Editing a nanobody against a bacterial polyketide cyclase/dehydrase

Target sequence: MYPFDISHPIKGKASVEINKPVDEVFRFVGEHFFDNYPKWALEVSEFNLLTGKQVFVGAKAKQIRQDQDEKVESVFEVSEFEPPQKVTLKAVDASFRNTYRFSAKAGQDVTELEYSFEILELEPFMWPFEHSIRTAIEEGAEHTVENIKNLMDEELDCQRLTDRAI

Starting nanobody sequence: QLQLVESGGGLVQPGGSLRLSCEASGSNFRIDSDAWYRQAPGKQRELVAWILYDGISDYADSVKGRFTISRDNAKNTVYLQMNSLRPEDTAIYYCAAWTPSGHGGKVHWGKGTPVTVSS

The site on this polyketide cyclase/dehydrase includes a polar, largely acidic stretch from Gln63 to Ser74, the hydrophobic strand residues Phe96, Phe117 and Ile119, and a mostly helical segment from Pro124 to Ile137. Residues are numbered sequentially along each chain, without an antibody numbering scheme.

All structures and all effects of edits are computed rather than measured. Each candidate is made from, and compared with, the incumbent, meaning the best design so far.

1. How would binding to the target shift if the binder took on H103E? Prediction: It would probably strengthen. The starting design has no reliable placement on the target, whereas with Glu103 in CDR3 it settles, hydrogen bonding to target Gln63 and resting against Phe117. Glutamate may suit this spot because its tip accepts hydrogen bonds while its carbon stem can lie along a ring. The edit is kept.

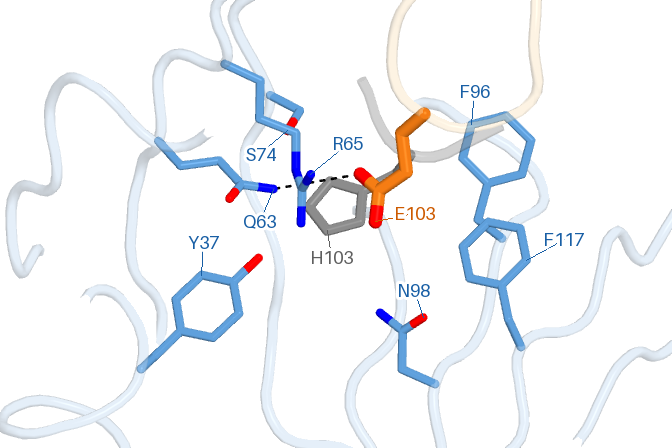
H103E near target Gln63, Arg65 and Phe117, with the old side chain gray, the new one orange and target residues blue. These views use one predicted model apiece and draw its polar contacts as dashes; some don't hold up in repeat predictions, and the text doesn't count them.

2. What happens to affinity when W50F/W98V/G102Y is introduced? Prediction: Affinity falls. In the incumbent, Trp50 of CDR2 lies against target Pro128. In CDR3, Trp98 covers target Phe129, Ser132, Ile133 and Ala136, and the Gly102 backbone hydrogen bonds to target Asp67. The candidate cannot be placed reliably, perhaps because smaller side chains give up hydrophobic surface or because the loop needs glycine's flexibility.

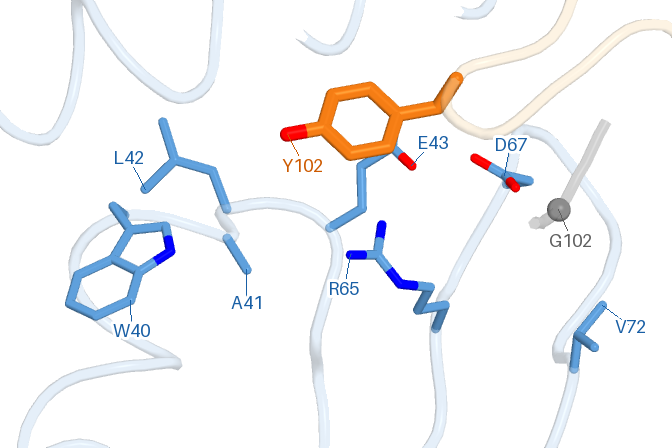
G102Y laid onto the incumbent's pose, near target Glu43, Arg65 and Asp67.

3. How would you characterise the impact of F29Y/E103F/K106Y on the bound state? Prediction: It is destabilised. Phe29 in CDR1 only grazes target Gln68, but the CDR3 edits remove Glu103's hydrogen bond to target Gln63 and Lys106's salt bridge with target Glu70. No clear binding arrangement emerges, and the loss of these polar pairings is one possible cause.

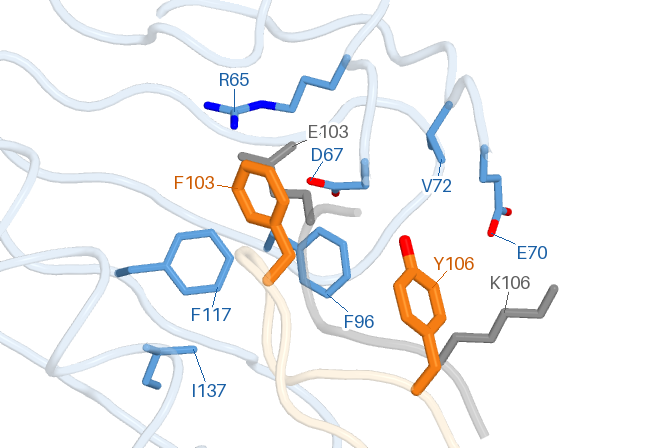
E103F/K106Y overlaid on the incumbent's pose, with target Arg65, Glu70 and Phe117.

4. Is S33T/L52F/S101P a help, a hindrance or neither for binding? Prediction: A major hindrance. The incumbent's Ser33, in CDR1, hydrogen bonds to the backbone of target Pro128 and leans on Phe129. Binder Leu52 skims target Pro128, and binder Ser101 skims target Asp67 and Glu70. The candidate finds no dependable fit. Added bulk or a proline-stiffened CDR3 could be responsible.

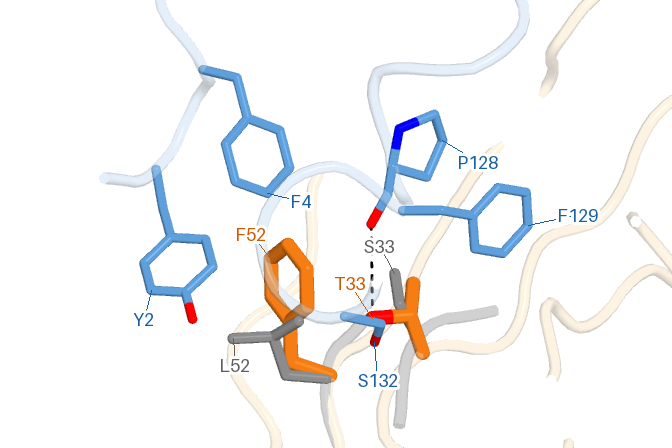
S33T/L52F beside target Pro128, Phe129 and Ser132.

5. Which word fits the binding of N28T/D32S/G104I: stronger or weaker? Prediction: Much stronger. Gly104 in CDR3 hardly reaches target Phe96, Phe117 and Ile119, while isoleucine nestles against them and Met126. In CDR1, positions 28 and 32 stay in faint contact with target Gln68 and Ser132. Elsewhere, binder Ser33 moves its hydrogen bond from target Pro128 to Ser132, binder Leu52 meets target His131, and binder Lys106 loses its salt bridge. Filling a hydrophobic hollow is the likeliest explanation, though G104I is not tested alone. All three edits are kept.

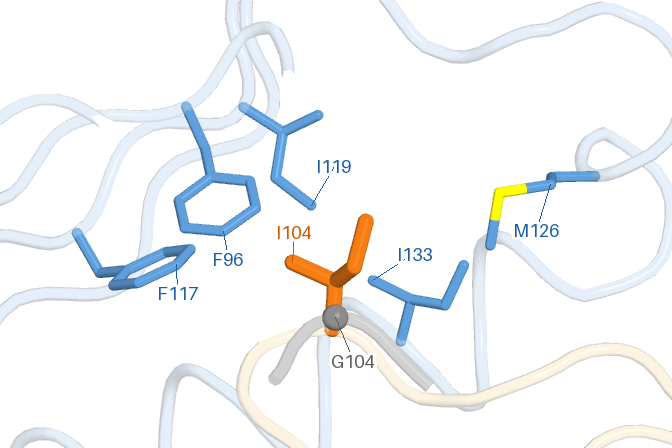
G104I among target Phe96, Phe117, Ile119 and Met126.

6. How would binding shift with A35F? Prediction: It would likely weaken sharply. Ala35, at the end of CDR1, sits against target Pro128 and Phe129. With phenylalanine there, the binder has no convincing placement. Since a methyl group already reaches the target, a ring probably has no room.

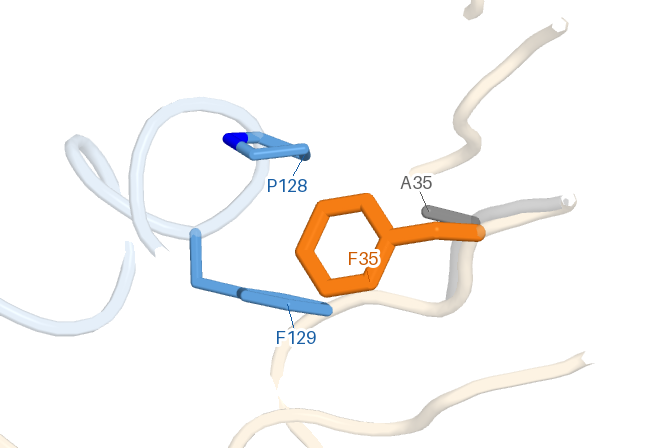
A35F laid onto the incumbent's pose, next to target Pro128 and Phe129.

7. What does T28N/E103Y/I104G do to affinity? Prediction: Affinity falls steeply. Binder Tyr103 still lies against target Arg65, Phe96 and Phe117, but lacks glutamate's hydrogen bonds to Gln63 and Ser74. Binder Gly104 merely brushes target Phe96, and binder Asn28 makes no lasting contact. An aromatic ring at 103 apparently cannot make up for the lost hydrogen bonds and the vacated hollow.

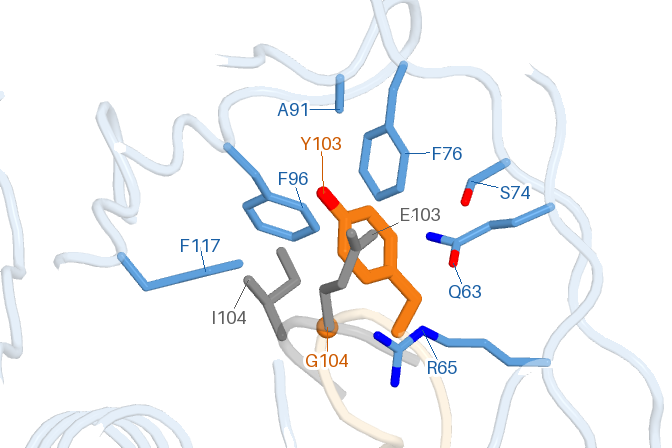
E103Y/I104G with target Gln63, Ser74, Phe96 and Phe117.

8. How does F29V/Y53R affect the bound state? Prediction: It is stabilised. In CDR1, Phe29 rests on target Gln68, while Val29 reaches both Gln68 and Glu70. Position 53 in CDR2 has no persistent contact before or after. The gain comes although binder Ser33 loses its packing with target Phe129 and binder Glu103 its bond to target Ser74. Compact valine may fit the loop better, or arginine may complement the target's negative charge from a distance. Both edits are kept.

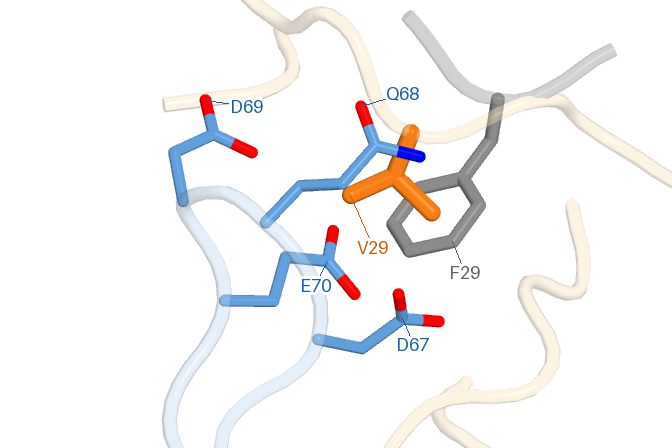
F29V beside target Asp67, Gln68, Asp69 and Glu70.

9. What is the verdict on T28Q/S33R/T99V: help, hindrance or neither? Prediction: A serious hindrance. Binder Thr28, Ser33 and Thr99 hydrogen bond to target Gln68, Ser132 and Glu70 respectively, and each bond disappears. Binder Arg33 instead bonds to the backbone of target Pro128 and presses against Pro128 and Phe129, seemingly a poor exchange. Valine matches threonine's shape but offers no hydroxyl to a carboxylate.

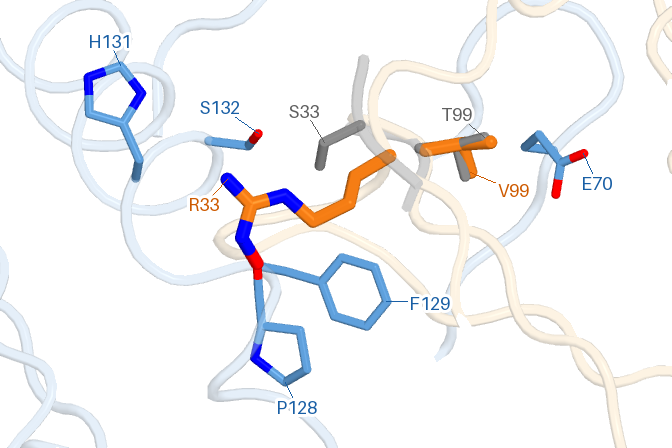
S33R/T99V with target Glu70, Pro128, Phe129 and Ser132.

10. Is binding stronger or weaker with S33G/A35I/T99L? Prediction: Far weaker. Binder Gly33 loses the hydrogen bond to target Ser132, and binder Leu99 touches target Glu70 without bonding to it. Binder Ile35 keeps alanine's contacts with target Pro128 and Phe129, though its bulk may shift the fit. New salt bridges, from binder Arg30 and Glu103 to target Asp67 and Arg65, do not rescue the candidate.

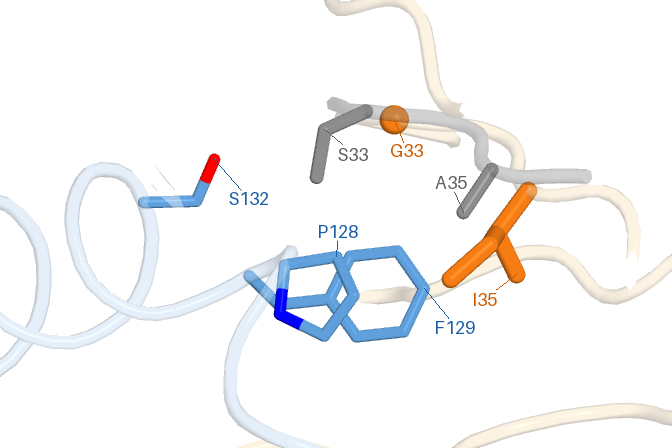
S33G/A35I near target Pro128, Phe129 and Ser132.

11. How would binding change if the binder took on E103H/I104G? Prediction: It would likely weaken greatly. Binder His103 stays against target Arg65 and Phe96 but loses Gln63 and Phe117, while binder Gly104 leaves the hydrophobic hollow nearly empty. Hydrogen bonds to target Asp69 and Glu70 also go. Restoring these starting residues supports the importance of the CDR3 pair without separating their contributions.

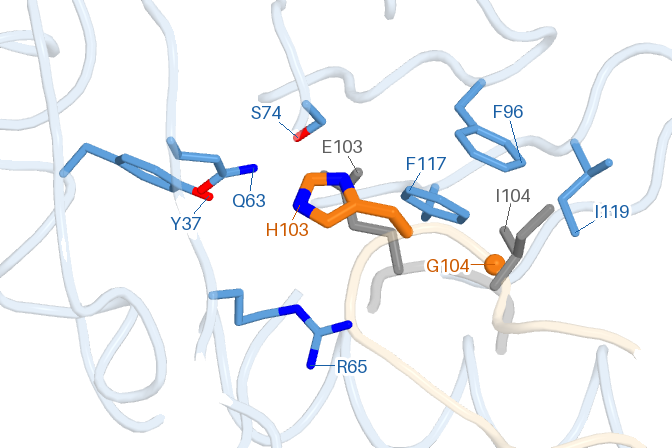
E103H/I104G among target Gln63, Arg65, Phe96, Phe117 and Ile119.

12. What happens to affinity with W98Y/G102Y? Prediction: Affinity drops markedly. Binder Tyr98 retains tryptophan's contacts with target Phe129, Ser132 and Ile133 and adds Met126, while binder Tyr102 settles against target Glu43. These local contacts do not explain the drop. The binder may be displaced, since its Thr28, Val29 and Ala35 lose their respective interactions with target Gln68, Glu70 and Pro128.

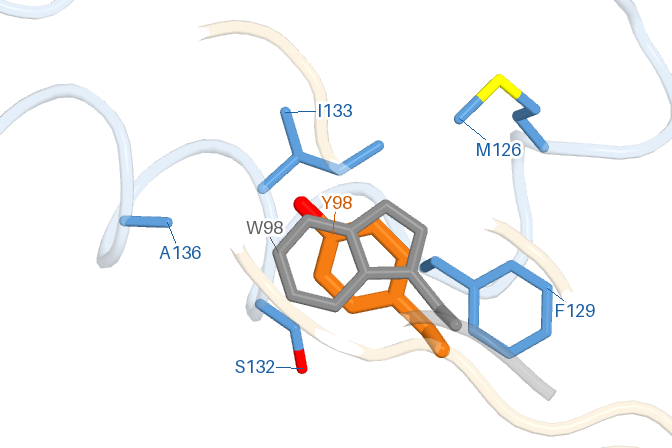
W98Y beside target Met126, Phe129, Ser132 and Ile133.

13. What is the impact of S27Y/D34G/A97Y on the bound state? Prediction: It is destabilised. Ser27 in CDR1 hydrogen bonds to target Asp69, whereas tyrosine bonds to Asp67 and spreads over Gln68 and Glu70. It may crowd binder Val29, which loses target Glu70. Binder positions 34 and 97 only graze target Phe129 either way, though those edits could disturb the nanobody's own loops.

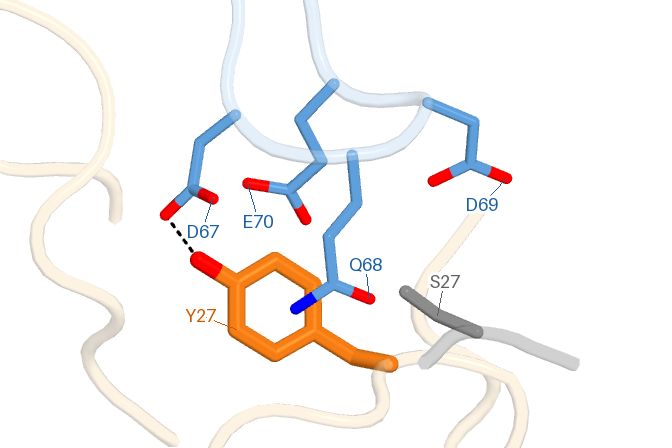
S27Y alongside target Asp67, Gln68, Asp69 and Glu70.

14. Does W98M/E103L help binding, hinder it or neither? Prediction: It hinders severely. The edits remove the broad ring that covers target Phe129, Ser132 and Ile133, along with the carboxylate that bonds to target Gln63, and no reliable complex results. Hydrophobic character alone seems insufficient for at least one of these CDR3 positions.

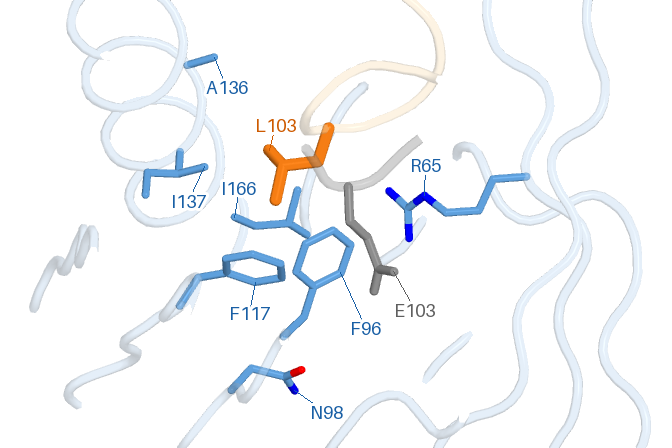
E103L near target Arg65, Phe96 and Phe117.

15. Which describes binding with D54E: stronger or weaker? Prediction: Neither; about equal. This CDR2 position makes no sustained target contact with either side chain, and its charge is unchanged, which probably explains the indifference. The incumbent keeps Asp54.

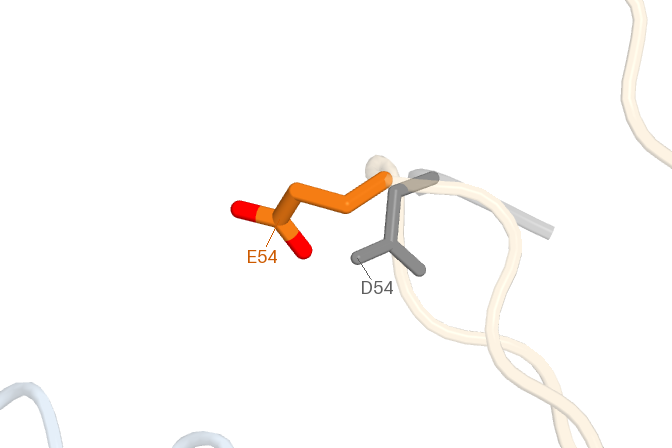
D54E, with no target residue close enough to draw.

16. How would binding shift with L52V/T99S? Prediction: It would likely weaken. Binder Val52 meets target His131 as leucine does, and binder Ser99 preserves threonine's hydrogen bond to target Glu70. The contacts leave the decline unexplained, although each edit removes a carbon and may loosen the fit. Neither is kept.

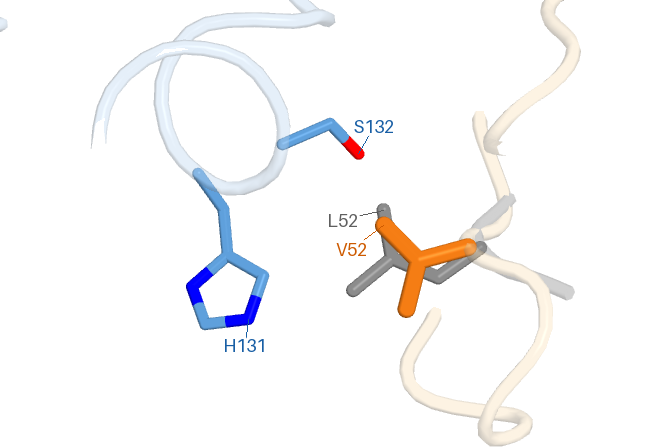
L52V next to target His131 and Ser132.

The best design is candidate 8, carrying N28T/F29V/D32S/Y53R/H103E/G104I. Its interface is modelled with confidence, and it is predicted to bind far better than the starting nanobody.

Final sequence: QLQLVESGGGLVQPGGSLRLSCEASGSTVRISSDAWYRQAPGKQRELVAWILRDGISDYADSVKGRFTISRDNAKNTVYLQMNSLRPEDTAIYYCAAWTPSGEIGKVHWGKGTPVTVSS

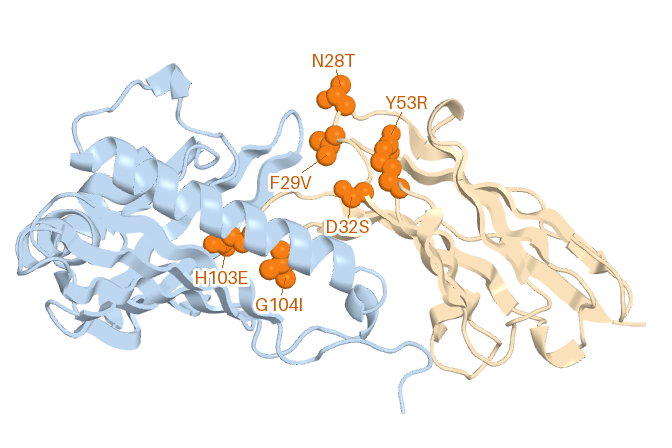
The whole final complex, with the target pale blue, the binder pale orange and side chains that differ from the start as orange spheres.

What does this target want from a binder? In CDR3, the predictions favor glutamate at 103, bonding to target Gln63, beside a hydrophobic residue such as isoleucine at 104, filling the space by target Phe96, Phe117, Ile119 and Met126. Only the glutamate's benefit is shown by a lone edit.

Along the target's Gln68 to Glu70 stretch, they favor small hydroxyl-bearing binder residues (Ser27, Thr28, Thr99 and Ser101), with Val29 alongside. Against the target's Phe125 to Ile133 segment, they favor a broad, mostly hydrophobic binder face of Tyr37, Leu47, Trp50, Leu52, Trp98, Val107 and Trp109, with small residues at 33 and 35.

The clearest thing to avoid is a large ring at binder position 35. Combined edits also argue against returning 104 to glycine, replacing Trp98 or Glu103, putting tyrosine at 102, or removing the hydroxyls at 33 and 99. Added contacts, even salt bridges, do not by themselves make for better predicted binding.